# Side-chain replacements in a minibinder against a carboxymuconolactone decarboxylase-like protein

The target is a bacterial carboxymuconolactone decarboxylase-like domain-containing protein.

Target sequence: MREVPERFLIFCERHPGLAAAYENLAAECRKAGPLGAKDQALAQLGVAVGAQVEGAVRSQARKALDTGLTPDEIRHAIMLSLTTIGFPRMMLALTWAEDLLVEN

Starting binder sequence: MSIWELYEKHLKFRLKVKDPLVKSVLAYIIADYVQVYVENGSLTPEDVKKIVEDHLELYKDELSEEQVEIIKDLMDYMVEVVKNS

Predicted structure:
Amino acid sequence: MREVPERFLIFCERHPGLAAAYENLAAECRKAGPLGAKDQALAQLGVAVGAQVEGAVRSQARKALDTGLTPDEIRHAIMLSLTTIGFPRMMLALTWAEDLLVEN
Amino acid sequence: MSIWELYEKHLKFRLKVKDPLVKSVLAYIIADYVQVYVENGSLTPEDVKKIVEDHLELYKDELSEEQVEIIKDLMDYMVEVVKNS
């Protein structure tokens, strides 16, 4: 059973039209240019890392693994944030991602 | 000992912890270790204790005694790691 944040499920149940419109917009973003699935996953991970949202980093790390990206490729993508968000915040994002990258 | 080695030791301990709230608190603790290290060029046993105690105080109304003990066990481990480096 996949664990999805409770607030997200409640939002989708209460606002199915917004949830559907958001998903359609996301699909259009994925189609808007030439990037393949792995490149898109790395870009989205970078955005989540920069936003410093634990749930987003964990979710994007899981999605990145699903594209076939390796744990080391994902770690590298997070480390690239160092010069933008600083060392402590890069390490925090890395720590969040490690929950998905270390196969426990 | 480098900050990377210190990070790795803390991370390995954290990965064994199952409790979601404790895991979250430990992630913020390691970020604070890194912040202090970046600011001061080092991390002392006193820094480790202060960081952990500040987090325990911040979450005192949300953490059970059992959860606090897990965090204190990590603190004791990391104090020894820092002392021996």

Every structure here, and every gain, loss or neutral effect, is computed rather than measured.

1. The first trial combines L11→Q in binder helix 1 with A27→L and I30→M in helix 2, and is predicted to destabilize the complex. In the parent, L11 lies against target E98, while A27 and I30 only graze the surface around target T95. The variant cannot be placed reliably, so lost leucine packing and crowding at position 27 remain possibilities only.

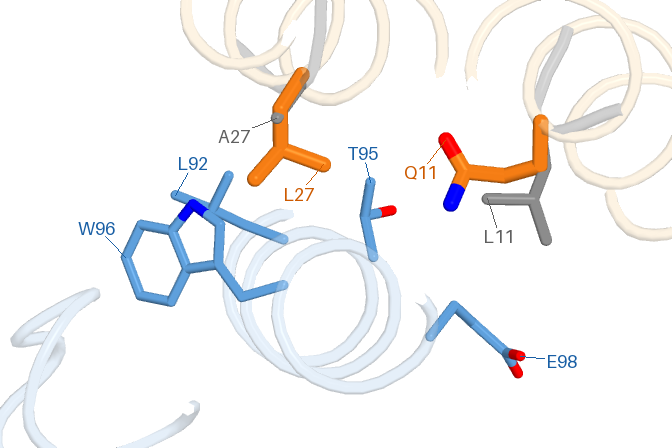
Binder replacements A27→L and L11→Q overlaid on the parent's pose near target L92, T95, W96 and E98, with old side chains gray, new ones orange and target residues blue. Throughout, dashed lines are the polar contacts of just the one model drawn; the discussion ignores those that don't recur across predictions.

2. Y7→E in helix 1, with K23→R and A31→I in helix 2, ranks worse. The parent's Y7 rests on target M91 and hydrogen-bonds to T95, its K23 pairs with target D99, and its A31 meets target L92. No dependable pose emerges. Glutamate seems a poor substitute for a ring beside methionine, but the trial does not isolate it.

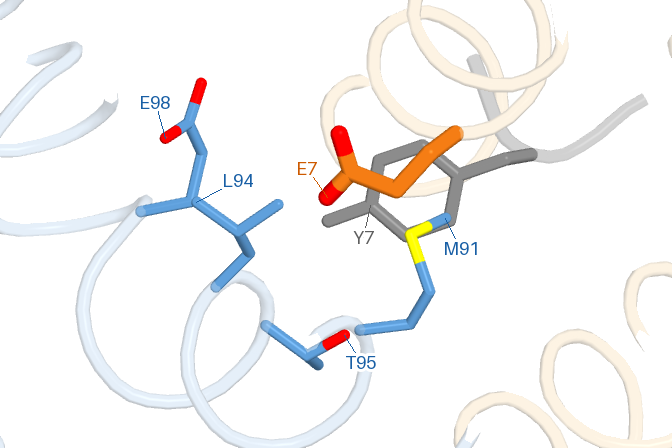
Binder Y7→E with target M91, L94, T95 and E98.

3. R14→Y and L15→N in helix 1, plus M75→K in helix 4, give a predicted loss. The replacements remove an arginine that packs on target T95 and forms a salt bridge with D99, and a leucine that covers target V102. Binder M75 has no lasting target contact. With the variant's pose uncertain, the loss cannot be assigned.

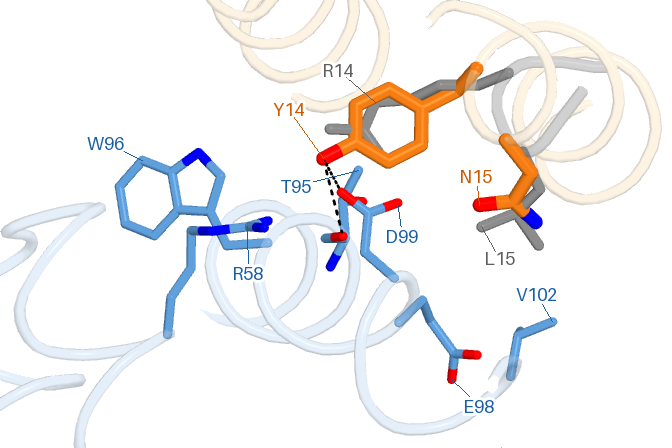
Binder R14→Y and L15→N with target R58, T95, D99 and V102.

4. Y28→V in helix 2 is computed to be about neutral, and the starting design remains the parent. Tyrosine lies across target L92 and W96, whereas valine only brushes L92. The aromatic contact looks useful but apparently contributes little.

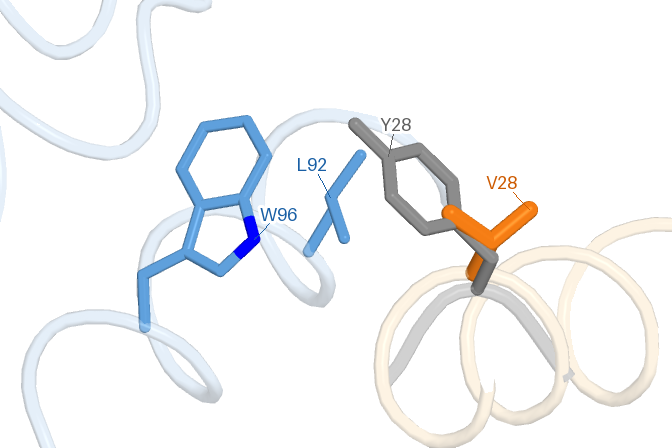
Binder Y28→V with target L92 and W96.

5. Y7→W is predicted to stabilize the complex substantially and becomes the parent. Tryptophan keeps the packing on target M91 and the hydrogen bond to T95, and extends to L94 and E98. One turn away, binder W4 adds contacts with target M90 and L94. The indole probably suits this patch because it covers more nonpolar surface while still offering a hydrogen-bond donor.

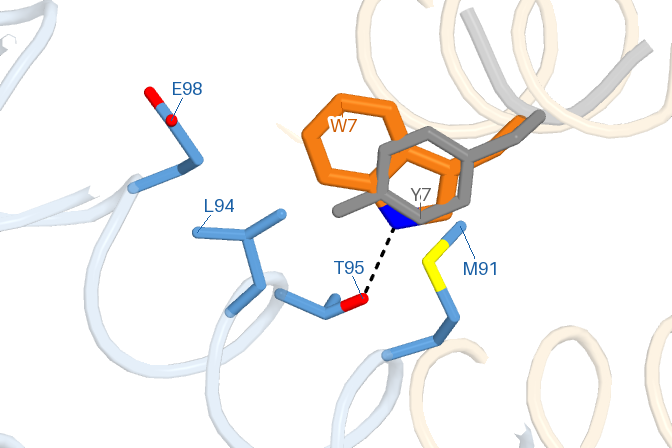
Binder Y7→W with target M91, L94, T95 and E98.

6. Together, W7→I, L15→V and K23→V are predicted to bind far worse. Isoleucine can neither match the indole's reach nor hydrogen-bond to target T95. The valines shorten the side chain facing target V102 and remove the charge facing D99. Any of these could matter, and the model settles on no reliable arrangement.

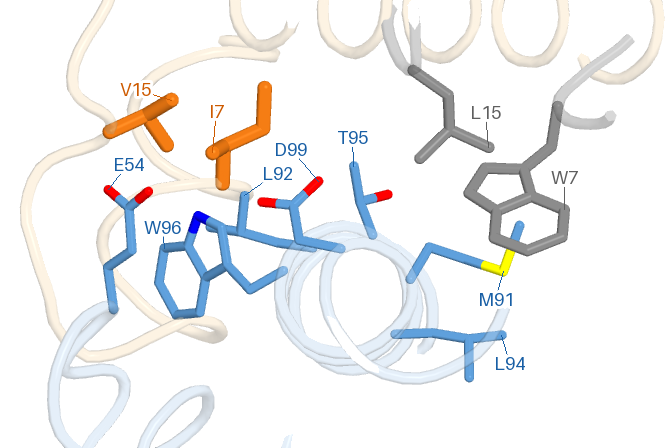
Binder W7→I and L15→V overlaid on the parent's pose near target M91, L94, T95 and D99.

7. A large predicted loss follows W7→Y, E8→D and I30→L. Tyrosine still contacts target M91 and L94 and hydrogen-bonds to T95, but misses E98, and binder W4 loses target M90. Binder L30 sits more loosely on target T95 than isoleucine does, while position 8 in helix 1 makes no persistent contact either way. Given trial 5, giving up tryptophan is the likeliest cause.

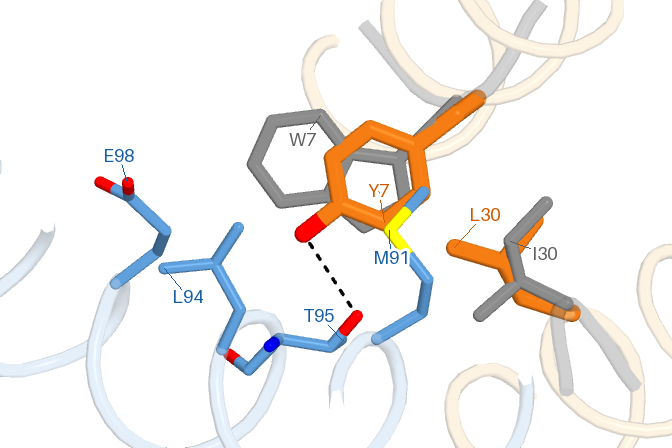
Binder W7→Y and I30→L with target M91, L94, T95 and E98.

8. K23→E alone is computed to be strongly unfavorable. The parent's lysine forms a salt bridge with target D99, and the variant has no trustworthy pose. Replacing that attraction with a repulsion between carboxylates would explain the result.

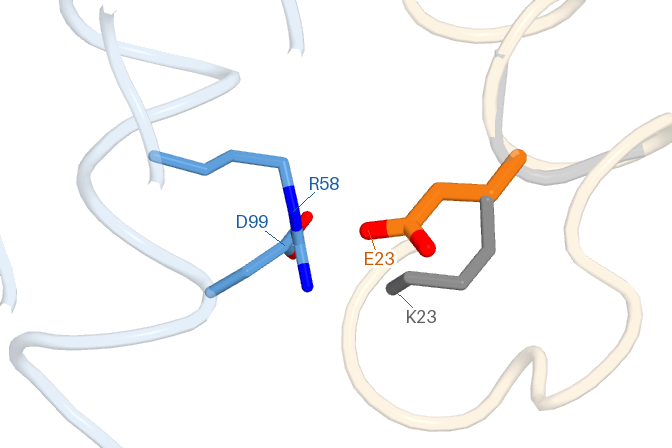
Binder K23→E overlaid on the parent's pose near target R58 and D99.

9. The combination of L15→I, A31→I and V34→L ranks worse. Binder I31 adds target P88 and M91 to alanine's contact with L92. However, L34 in helix 2 keeps M91 while losing F87 and P88, and I15 shifts from target V102 to D99. Binder W4 also loses target M90 and L94, and binder V38 leaves F87. The extra bulk on helix 2 may prop the surfaces apart.

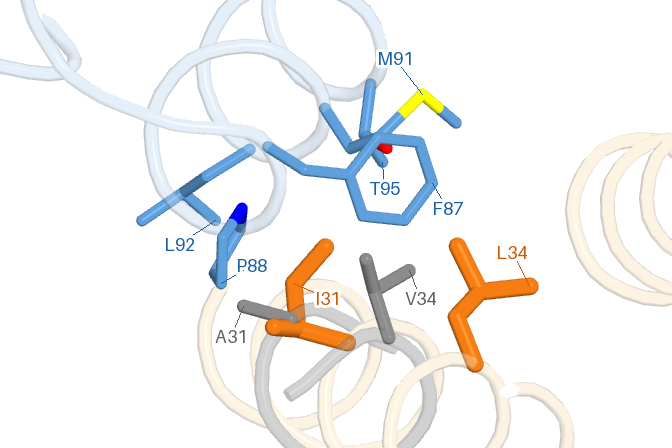
Binder V34→L and A31→I with target F87, P88, M91 and L92.

10. R14→Y and I30→F, with I70→L in helix 4, yield a predicted gain, and all are carried forward. Tyrosine gives up arginine's salt bridge to target D99 and its hydrogen bond to the T95 backbone, but packs on both residues and hydrogen-bonds to R58 and D99. Neighboring binder L15 picks up target D99 too. Binder F30 trades packing on target T95 for a glancing contact with M91, and position 70 stays off the interface. Y14 is a plausible source of the gain, though it is not tested alone and also appears in the losing trial 3.

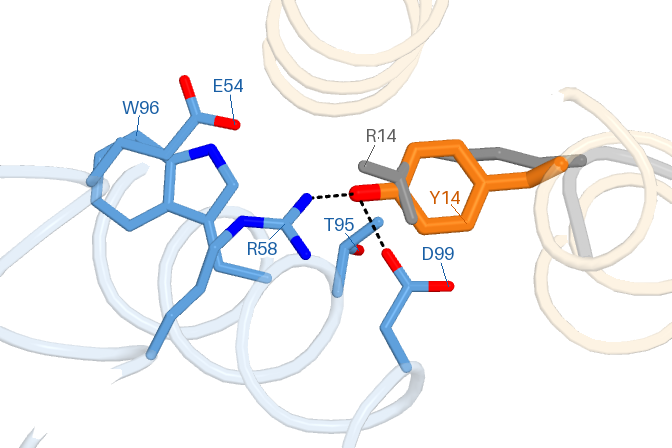
Binder R14→Y with target R58, T95 and D99.

11. L15→F, K23→I and Y28→N are predicted to destabilize the complex severely. The parent's L15 now spans target E98, D99 and V102, its K23 pairs with D99, and its Y28 covers L92 and W96. The variant's placement is unresolved. Trials 4 and 8 make the lost lysine a stronger suspect than the lost tyrosine, though phenylalanine may also fit poorly.

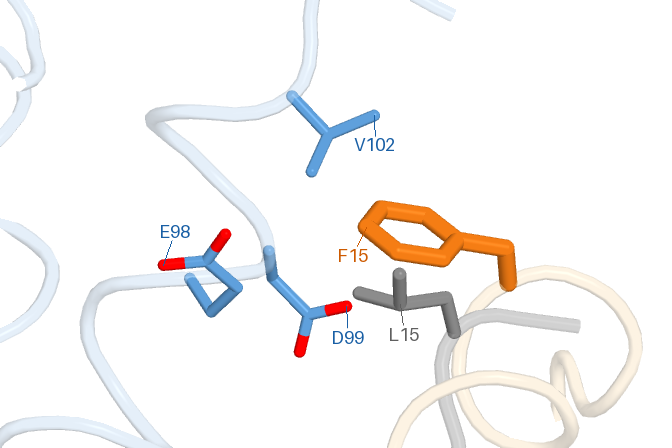
Binder L15→F overlaid on the parent's pose near target E98, D99 and V102.

12. On its own, V34→L ranks far worse. Valine nestles against target F87, P88 and M91, while the leucine variant yields no convincing pose. Along with the contacts lost in trial 9, this suggests a site that fits a compact side chain and has little room for a longer one.

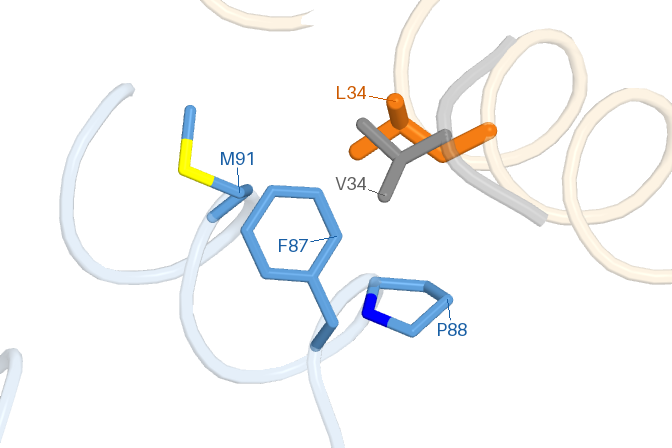
Binder V34→L with target F87, P88 and M91.

13. Y14→M, K23→R and A31→V produce a large predicted loss. Methionine still touches target T95 but lacks tyrosine's hydrogen bonds to R58 and D99. Arginine preserves the salt bridge to D99, yet brings its positive charge close to target R58. Binder V31 adds target P88, while binder Y28 loses W96 and binder Q35 loses P88. Missing hydrogen bonds, repulsion and crowding could each contribute.

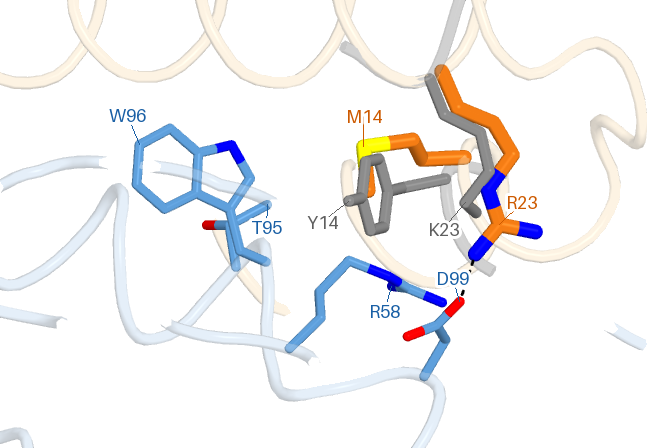
Binder Y14→M and K23→R with target R58, T95 and D99.

14. With Y28→F, F30→H and A31→G, the design is predicted to bind much worse. Phenylalanine retains target L92 and W96, and histidine, like the residue it replaces, only skims the target. Glycine gives up alanine's packing on L92 and may weaken helix 2. Elsewhere, binder Y14 loses its hydrogen bond to target D99 and binder V38 loses F87, consistent with a wider disturbance of the fit.

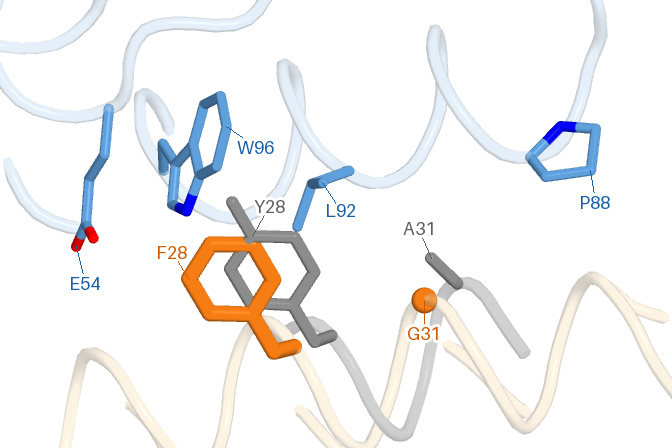
Binder Y28→F and A31→G with target P88, L92 and W96.

15. Y28→E, Q35→R and Y37→K, all in helix 2, are computed to be favorable and give the new parent. Glutamate abandons target W96 and scarcely reaches L92, a sacrifice that trial 4 suggests is cheap. Arginine packs on target P88 as glutamine does, and position 37 has no regular contact before or after. Binder W4 gains target M79 and binder A27 settles on T95. The helices may seat better, but the replaced residues' own contacts do not explain the gain.

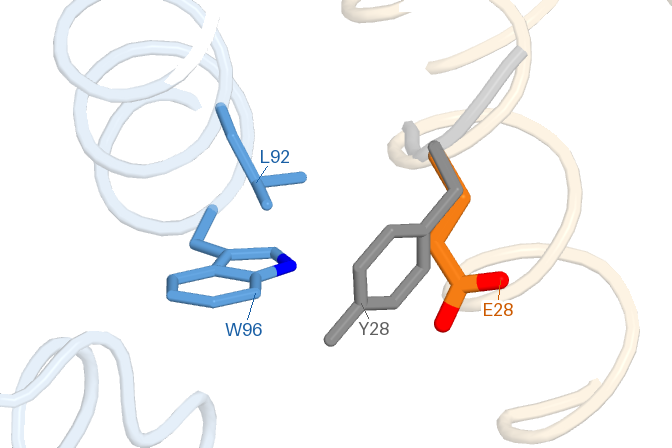
Binder Y28→E with target L92 and W96.

16. The single replacement L15→A is predicted to destabilize the complex greatly. Leucine covers target V102 and packs along E98 and D99, a span that a methyl group is unlikely to reach. The variant has no well-defined pose, but the result suggests that this packing is important.

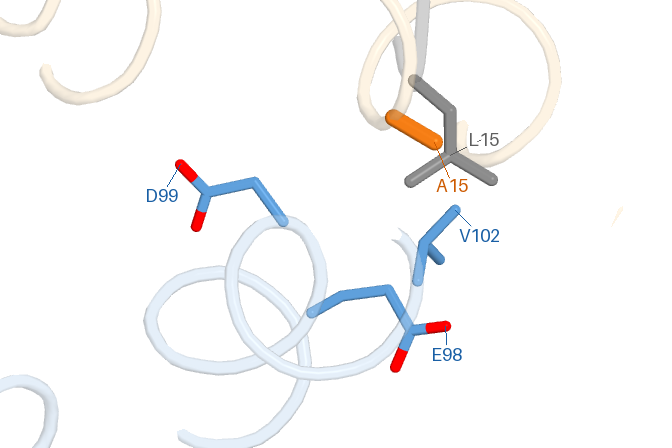
Binder L15→A with target E98, D99 and V102.

17. F30→L and A31→I, with E62→Y in helix 3, rank much worse. In the parent, F30 lightly touches target M91 and T95, A31 rests on L92, and E62 makes no sustained target contact. The variant cannot be positioned with confidence. Crowding at position 31 would fit the other losses involving isoleucine or valine there, although each includes further replacements.

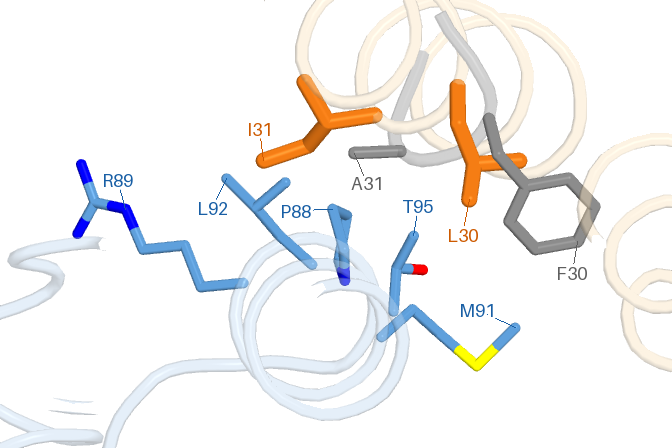
Binder A31→I and F30→L with target P88, M91, L92 and T95.

The best design overall comes from trial 15. It carries Y7→W, R14→Y, Y28→E, I30→F, Q35→R, Y37→K and I70→L, has a confidently modelled interface, and is predicted to bind far better than the starting design.

Final binder sequence: MSIWELWEKHLKFYLKVKDPLVKSVLAEIFADYVRVKVENGSLTPEDVKKIVEDHLELYKDELSEEQVELIKDLMDYMVEVVKNS

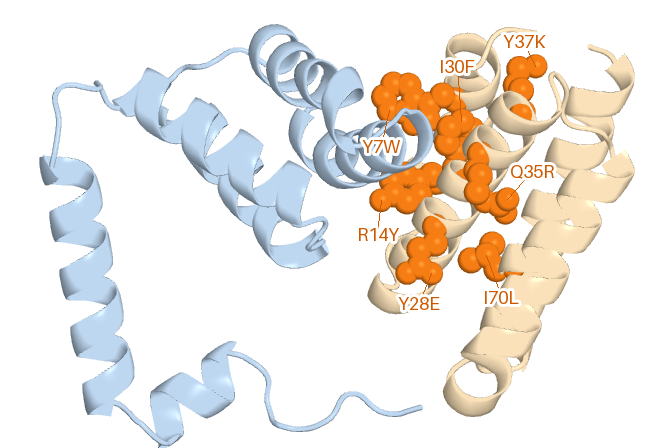
The whole final complex, with the target pale blue, the binder pale orange and side chains that differ from the start as orange spheres.

Against this target, the predictions favor two binder helices covering the stretch from F87 to V102. On helix 1, tryptophan at position 7 is the best-supported gain, packing on target M91, L94 and E98 and hydrogen-bonding to T95. Binder I3 and W4 extend the nonpolar contact to target F87, though neither is varied. Position 15 favors leucine reaching target V102. Tyrosine at 14, able both to pack and to hydrogen-bond around target T95 and D99, is supported only in combination.

On helix 2, the predictions favor lysine at 23 opposite target D99, valine at 34 against target F87, P88 and M91, and, less certainly, alanine at 31 against target L92. The final model also has binder S24 hydrogen-bonding to target E54, A27 on T95 and R35 on P88. Position 28 needs no aromatic ring. The clearest things to avoid are a negative charge at 23, truncation at 15 and lengthening valine 34 to leucine. Combined replacements also caution against smaller side chains at 7, arginine at 23, and either glycine or added bulk at 31.